Interviewer: The target is the bacterial small ribosomal subunit protein bS18: MARRRGKRRKVCYFTVNKIEKIDYKDVDLLKKFISERGKILPRRVTGTSAKYQRQLTKAIKRSRHVALLPYVKEQ

The starting binder is a nanobody: EVQLLESGGGLVQPGGSLRLSCAASGFISKYDQLSWVRQAPGKGPEWVSGISLRTGDTYYADSVKGRFTISRDNSKNTLYLQMNSLRAEDTAVYYCARGTGPELFSLDYFDYRGQGTLVTVSS

Structure prediction before any mutation:
């Protein structure tokens, strides 16, 4: 459905911004896709395509491994 | 610390023009967006226009498309909104906002740092 007046369709951030390669060192980019508690946001929340979600998840996990991003917090 | 300071508002007649400015200071990621958001008296915020800092692509709400032009000057770190063919319904406080979330131009992800600038369109 969706009545489009007053609502925005979700679009893939990476497609619109022409980002083909997701670099694990781009912390400013990656942090947009993690919650305040550090969980990776799912595709239905962000509109990320399946192709880019796989790259994003890999980049976030790698960034955490080298301590550029925090791990999940339970608080 | 990011600062976003709006200016250029005023009283203008219908059909008139006005140019808003937003002076930005501090670090703003190239992965963020800058937007103009307005709030008319007694109403909720309405996204007006935005620009992607990575691509330079510009975006407009249907209500202002063809009348408003968003731009920026990287050398002065300033965002502009040129408003033409103004109508009474454009009366609002206009805010400059930084979009930091994964959803482009969603009001849920806007970070407001200034007091806004009032635009009044009246005969």
């Amino acid at each position: 459905m969706a009545r489009r007046r007053g609502k925005r369709r979700k679009v893939c951030y990476f497609t619109v911004n022409k980002i083909e390669k997701i670099d694990y060192k781009d912390v400013d980019l990656l942090k947009k896709f993690i919650s305040e508690r550090g969980k990776i946001l799912p595709r239905r929340v962000t509109g990320t395509s399946a192709k880019y979600q796989r790259q994003l998840t890999k980049a976030i996990k790698r960034s955490r491994h080298v301590a550029l991003l925090p791990y999940v917090k339970e608080q | 610390e990011v600062q976003l300071l709006e200016s250029g508002g005023g009283l203008v007649q219908p059909g008139g023009s006005l140019r808003l400015s937003c002076a930005a200071s501090g670090f703003i990621s190239k992965y963020d967006q800058l937007s103009w958001v307005r709030q008319a008296p007694g109403k909720g915020p309405e996204w007006v226009s935005g620009i992607s800092l990575r691509t330079g692509d510009t975006y407009y709400a249907d209500s202002v498309k063809g009348r408003f032009t968003i731009s920026r000057d990287n050398s002065k770190n300033t965002l502009y909104l040129q408003m033409n063919s103004l109508r009474a319904e454009d009366t609002a406080v206009y805010y400059c906002a930084r979009g930091t979330g994964p959803e482009l131009f969603s009001l849920d992800y806007f970070d407001y740092r200034g007091q806004g600038t009032l635009v009044t369109v009246s005969s």

Where do they meet?

Designer: Numbering each chain sequentially, the binder's CDR1 lies against target Tyr13, Asp26, Asp28, Leu29 and Lys32. CDR2 covers target Asn17, Lys18 and Ile19, while CDR3 reaches target residues including Lys10, Val16, Phe33 and Thr46. The structures and every change in binding are computed predictions, unconfirmed by measurement. Each mutant is built on, and compared with, the best design so far, the template.

Interviewer: Binder Gly99 grazes target Lys32, and Pro102 rests against target Lys32, Phe33 and Thr46. Say we introduce Gly99Trp/Pro102Gln. Gain, loss, or no real change in binding?

Designer: A predicted loss, with no reliable placement of the binder. Added bulk or the loss of proline's rigidity could disturb CDR3.

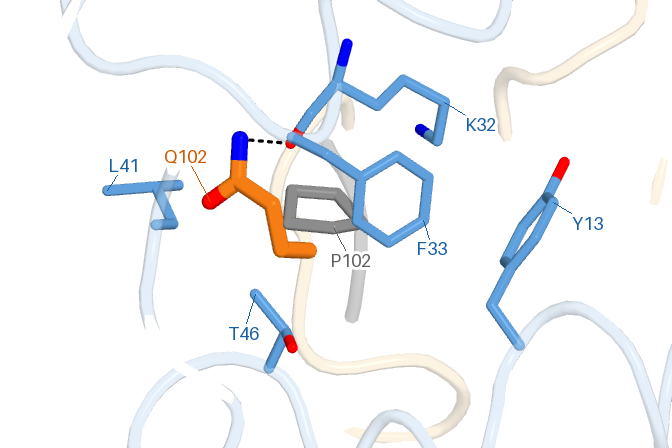
Pro102Gln near target Lys32, Phe33 and Thr46, with the old side chain gray, the new one orange and target residues blue. The close-ups each come from a single predicted structure, whose polar contacts are dashed; the description keeps to bonds found in a majority of the models.

Interviewer: Binder Arg54 hydrogen-bonds to the backbone of target Asn17 and touches Ile19. Is binding lost with Arg54Leu?

Designer: No, a gain is predicted. Leucine lies against both target residues, suggesting that nonpolar contact is worth more here than the hydrogen bond. Leu54 joins the template.

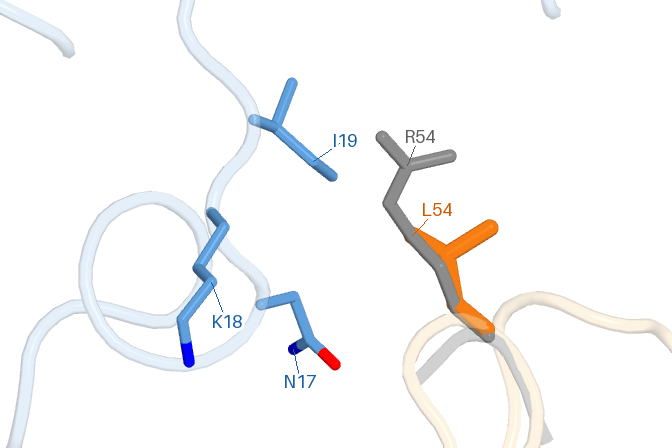
Arg54Leu beside target Asn17, Lys18 and Ile19.

Interviewer: Binder Tyr31 makes backbone hydrogen bonds with target Tyr13 and Lys32, hydrogen-bonds to Asp26, and leans on Asp26, Asp28, Leu29 and Lys32. Any binding benefit from Tyr31Asp?

Designer: None. It's a predicted liability, and the binder's position becomes uncertain. Aspartate loses the ring and probably repels the target's two aspartates.

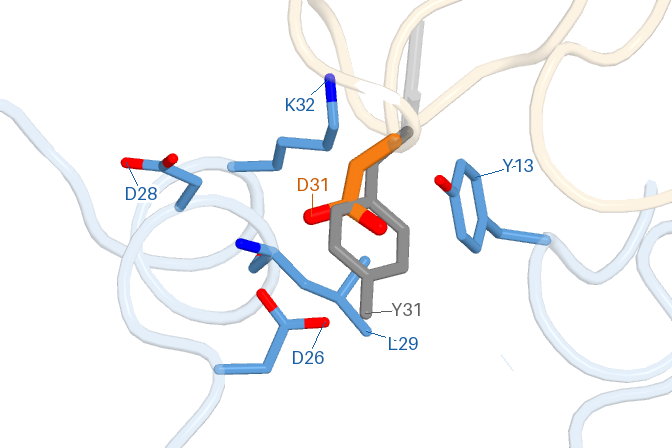
Tyr31Asp near target Asp26, Asp28 and Leu29.

Interviewer: Binder Gly101 brushes target Lys32, and Glu103 forms a salt bridge with target Lys10. Say we make Gly101Ser/Glu103Trp. Gain, loss, or no real change?

Designer: A computed loss, without a dependable bound structure. Removing the charge pair is a plausible cause, though replacing the flexible glycine may contribute.

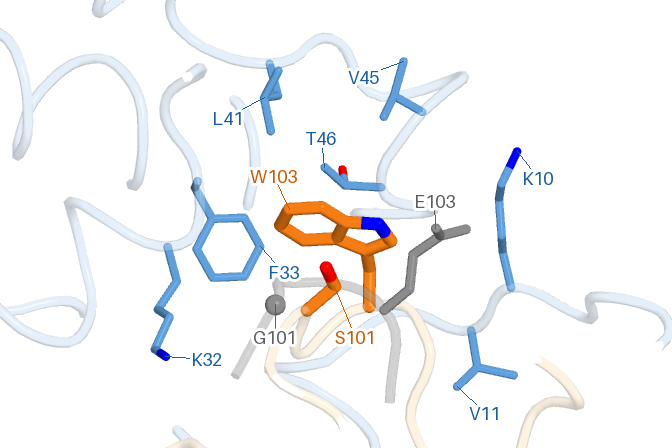
Gly101Ser/Glu103Trp near target Lys10, Lys32 and Phe33.

Interviewer: Binder Tyr31 has that hydrogen bond to target Asp26, and Thr55 touches target Asn17. Is binding lost with Tyr31Phe/Thr55Ile?

Designer: No, it's predicted to improve, and both mutations enter the template. Phe31 gives up that bond but keeps the backbone bonds and its contact with target Asp26, Asp28 and Leu29. Ile55 still meets target Asn17. Burying less polar side chains may help, but neither mutation can take sole credit.

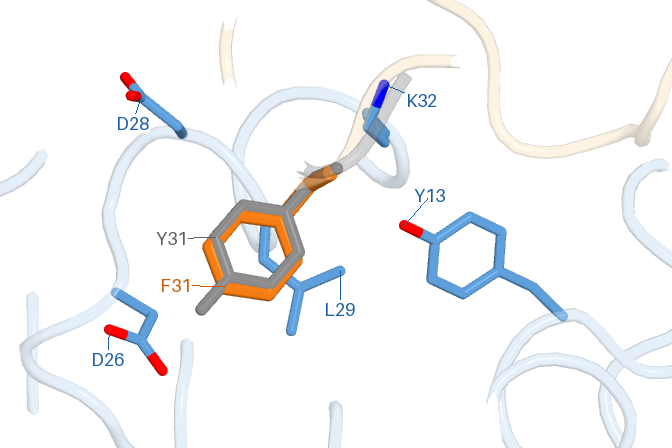
Tyr31Phe among target Tyr13, Asp26, Asp28, Leu29 and Lys32.

Interviewer: Binder Phe27 now only skims target Asp28, and Ser52 hydrogen-bonds to target Asn17. Any benefit from Phe27Arg/Ser52Leu?

Designer: Yes, a predicted benefit, and both carry forward. Arg27 forms a salt bridge with target Asp28, while Leu52 hardly reaches target Val16 and Asn17. The charge pair is the likelier reason, though it isn't isolated.

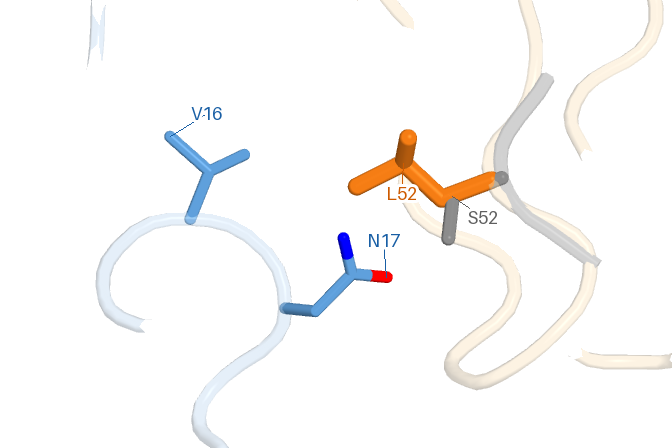
Ser52Leu beside target Val16 and Asn17.

Interviewer: Binder Leu54 sits against target Asn17 and Ile19. Say we make Leu54Ser. Gain, loss, or no real change?

Designer: A predicted loss. Serine hydrogen-bonds to target Asn17 but leaves Ile19, apparently a poor trade for the nonpolar contact.

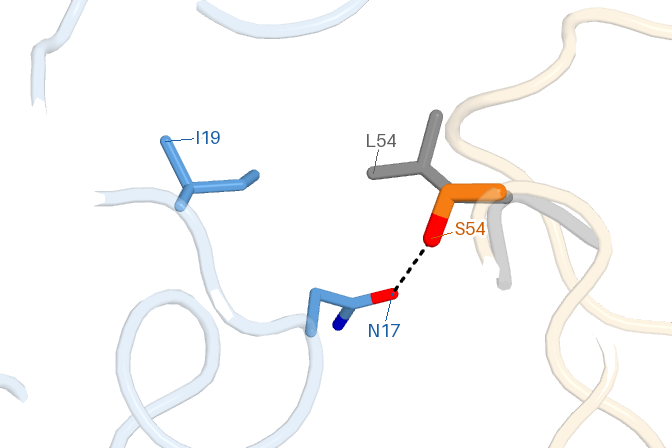
Leu54Ser beside target Asn17 and Ile19.

Interviewer: Binder Arg27 pairs with target Asp28, and Leu52 grazes target Val16 and Asn17. Is binding lost with Arg27Leu/Leu52Phe?

Designer: Yes, predicted binding declines. Leu27 finds no lasting partner. Phe52 rests on target Val16, but binder Leu54 loses target Asn17. The missing salt bridge or a disturbed CDR2 could be responsible.

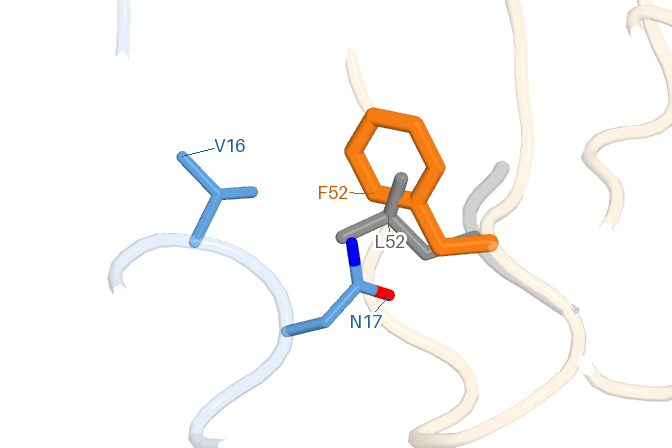
Leu52Phe beside target Val16 and Asn17.

Interviewer: Binder Leu54 covers target Asn17 and Ile19, and Thr100 has a backbone hydrogen bond with target Lys32. Any benefit from Leu54Arg/Thr100Ser?

Designer: None. It's a modelled liability. Ser100 keeps the backbone bond, and Arg54 resumes its starting contacts. Binder Phe31 picks up target Ile19, while binder Ile55 loses target Lys18. I suspect the arginine, since it ranks below leucine as a single change.

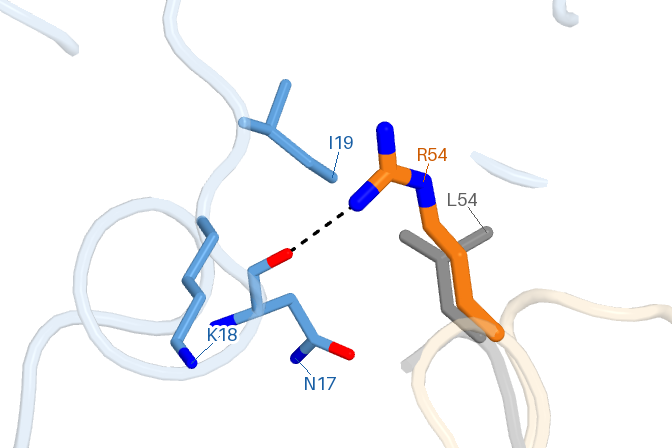
Leu54Arg beside target Asn17, Lys18 and Ile19.

Interviewer: Binder Phe31 lies across target Asp26, Asp28 and Leu29. Say we introduce Phe31Met. Gain, loss, or no real change?

Designer: A large predicted loss. The backbone bonds to target Tyr13 and Lys32 survive, but the packing disappears. A flexible nonpolar chain seems unable to replace the flat ring.

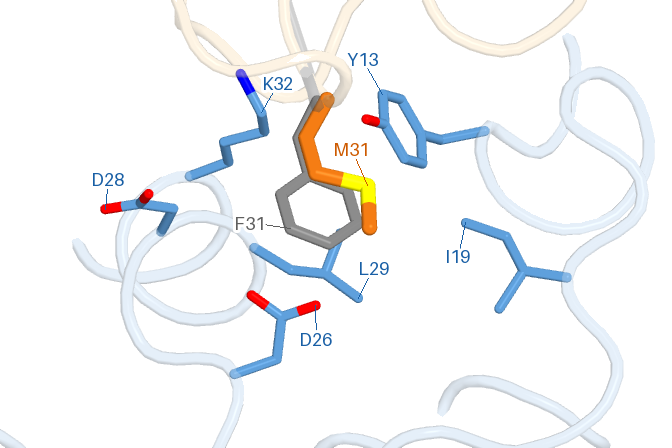
Phe31Met near target Asp26, Asp28 and Leu29.

Interviewer: Binder Asp32 forms a salt bridge with target Lys32, and Ile55 contacts target Asn17 and Lys18. Is binding lost with Asp32Gln/Ile55Val?

Designer: Yes, computed binding falls sharply. Val55 keeps both contacts, whereas Gln32 merely brushes target Tyr13 and Lys32. That points toward the lost salt bridge, although this pair alone can't establish it.

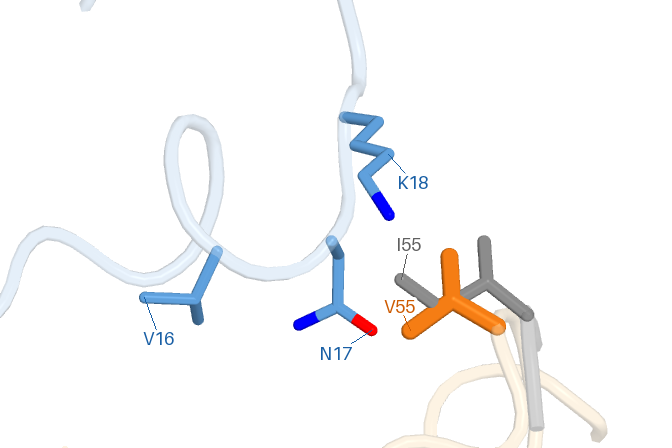
Ile55Val beside target Val16, Asn17 and Lys18.

Interviewer: With binder Ile55 still against target Asn17 and Lys18, any benefit from Ile55Ser?

Designer: None. It's expected to weaken binding. Serine holds no consistent contact with the target, probably because it is too short to cover that surface.

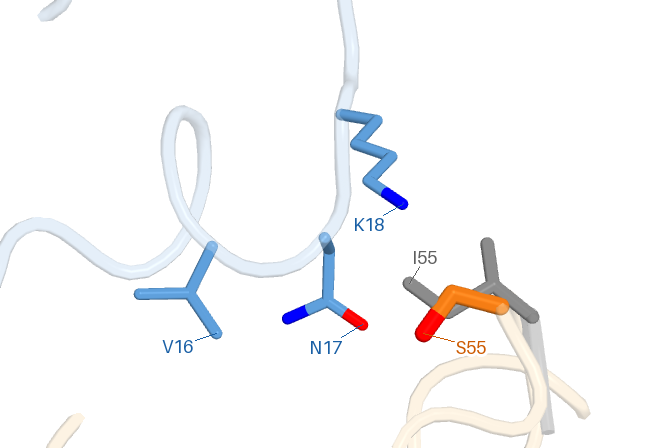
Ile55Ser beside target Val16, Asn17 and Lys18.

Interviewer: Say we make Arg27Phe/Leu52Asn, replacing the partner of target Asp28 and the light contact with target Val16 and Asn17. Gain, loss, or no real change?

Designer: A predicted loss. Phe27 only skims target Asp28, and Asn52 hydrogen-bonds to target Asn17. The new bond apparently doesn't make up for the salt bridge.

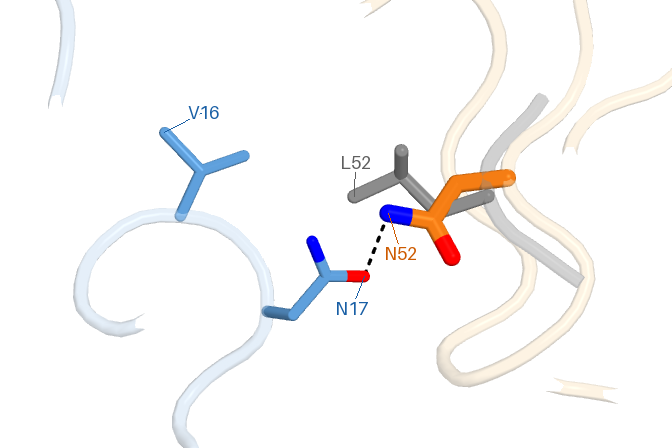
Leu52Asn beside target Val16 and Asn17.

Interviewer: Binder Ser29 rests on target Asp28, and Leu54 on target Asn17 and Ile19. Is binding lost with Ser29Arg/Leu54Ser?

Designer: Yes, predicted binding drops steeply, and no trustworthy arrangement emerges. Ser54 is unfavorable alone, and the larger drop suggests that arginine fits poorly at 29 despite the nearby negative charge.

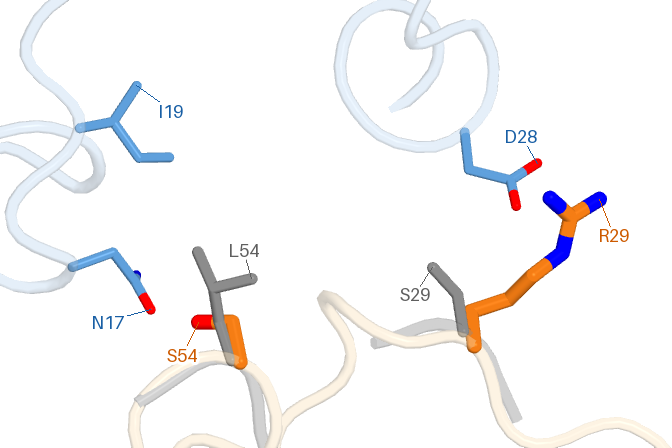
Ser29Arg/Leu54Ser laid onto the template's pose, near target Asn17, Ile19 and Asp28.

Interviewer: Binder Leu52 just reaches target Val16 and Asn17, while Pro102 nestles against target Lys32, Phe33 and Thr46. Any benefit from Leu52Phe/Pro102Glu?

Designer: None. It's a major predicted liability, with a complex too uncertain to read contacts from. Glutamate may suit proline's partly nonpolar site badly, but neither mutation is isolated.

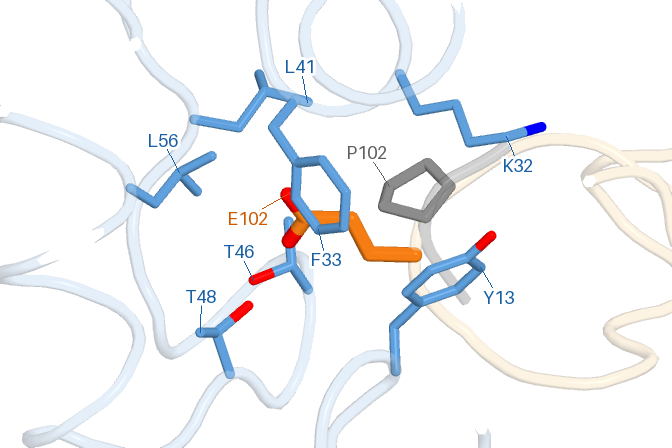
Pro102Glu laid onto the template's pose, near target Lys32, Phe33 and Thr46.

Interviewer: Say we make Asp32Gln alone, changing the binder's salt-bridge partner for target Lys32. Gain, loss, or no real change?

Designer: A large computed loss. Gln32 scarcely meets target Tyr13 and Lys32, and a new backbone hydrogen bond between binder Gly101 and target Lys32 doesn't compensate. The negative charge appears to matter greatly.

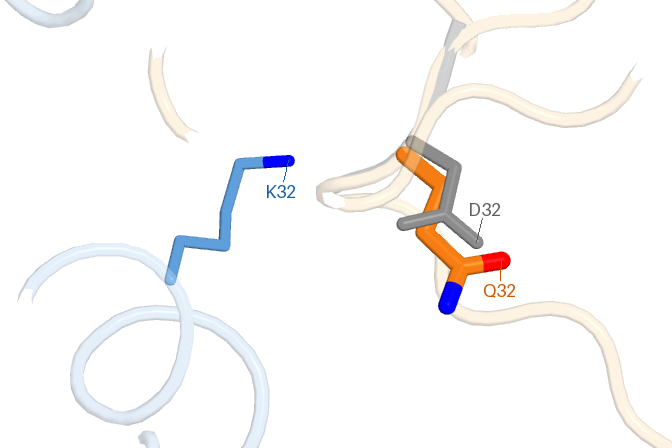
Asp32Gln beside target Lys32.

Interviewer: Binder Phe31 covers target Asp26, Asp28 and Leu29, and Ile55 covers target Asn17 and Lys18. Is binding lost with Phe31Tyr/Ile55Thr?

Designer: Yes, modelled binding declines. Tyr31 regains its hydrogen bond to target Asp26 and touches Ile19. However, Thr55 misses target Lys18, and binder Leu54 loses target Asn17. Thinner CDR2 packing may outweigh the added contacts.

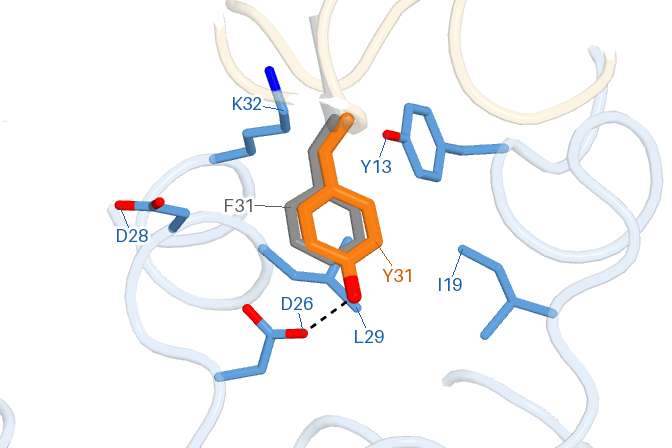
Phe31Tyr near target Ile19, Asp26, Asp28 and Leu29.

Interviewer: Binder Ser29 touches target Asp28, and Leu52 brushes target Val16 and Asn17. Any benefit from Ser29Met/Leu52Gln?

Designer: None. Predicted binding is far weaker. Met29 still touches target Asp28, and Gln52 hydrogen-bonds to target Asn17, so the contacts don't explain the drop.

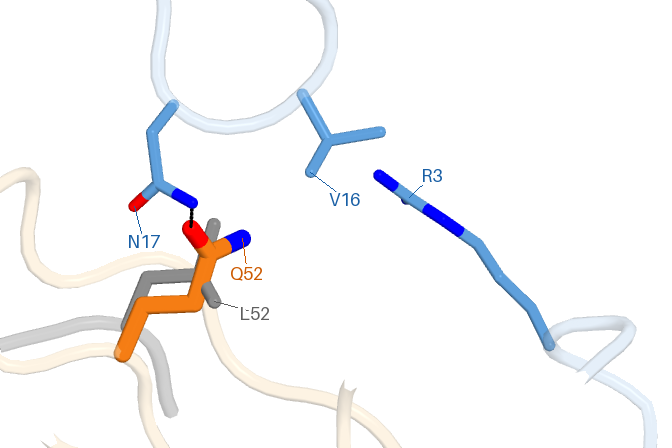
Leu52Gln near target Arg3, Val16 and Asn17.

Interviewer: Binder Leu104 lies against target Tyr13 and Val16. Say we introduce Leu104Tyr. Gain, loss, or no real change?

Designer: A predicted loss. Tyrosine keeps target Val16 but exchanges Tyr13 for Val11, and the binder shifts. The larger ring probably doesn't fit leucine's space.

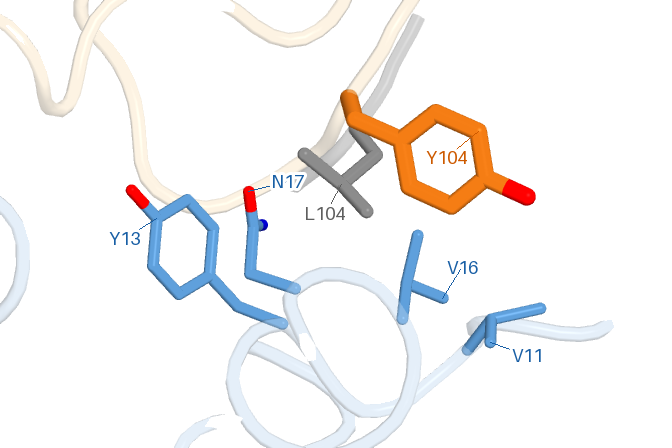
Leu104Tyr among target Val11, Tyr13 and Val16.

Interviewer: Which design ranks best overall?

Designer: The template carrying Phe27Arg/Tyr31Phe/Ser52Leu/Arg54Leu/Thr55Ile. It is predicted to be far better than the start, with moderate confidence in the modelled interface. Its sequence is: EVQLLESGGGLVQPGGSLRLSCAASGRISKFDQLSWVRQAPGKGPEWVSGILLLIGDTYYADSVKGRFTISRDNSKNTLYLQMNSLRAEDTAVYYCARGTGPELFSLDYFDYRGQGTLVTVSS

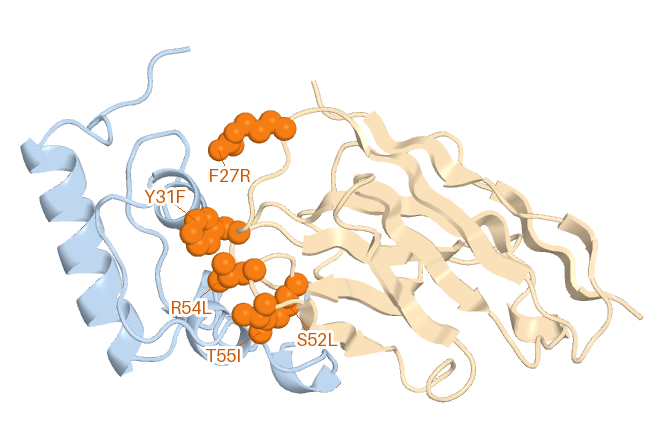
The whole final complex, with the target pale blue, the binder pale orange and side chains that differ from the start as orange spheres.

Interviewer: So what does this target want from a binder?

Designer: In CDR1, the predictions favor an aromatic ring at 31, lying over target Asp26, Asp28 and Leu29, and aspartate at 32 to pair with target Lys32. Single mutations support both. They also favor arginine at 27 opposite target Asp28 and a small serine at 29, though that evidence comes from double mutants.

In CDR2, they favor branched nonpolar side chains, Leu54 and Ile55, across target Asn17, Lys18 and Ile19. Binder Leu52 accompanies them, but its own contribution is unresolved. In CDR3, they favor Leu104 against target Tyr13 and Val16 and, less directly, Pro102 beside target Phe33 and Glu103 paired with target Lys10.

They argue against removing the salt bridges, replacing the ring at 31, shrinking 54 or 55 to serine, or putting tyrosine at 104. They also give no support to trading nonpolar contact for a hydrogen bond to target Asn17.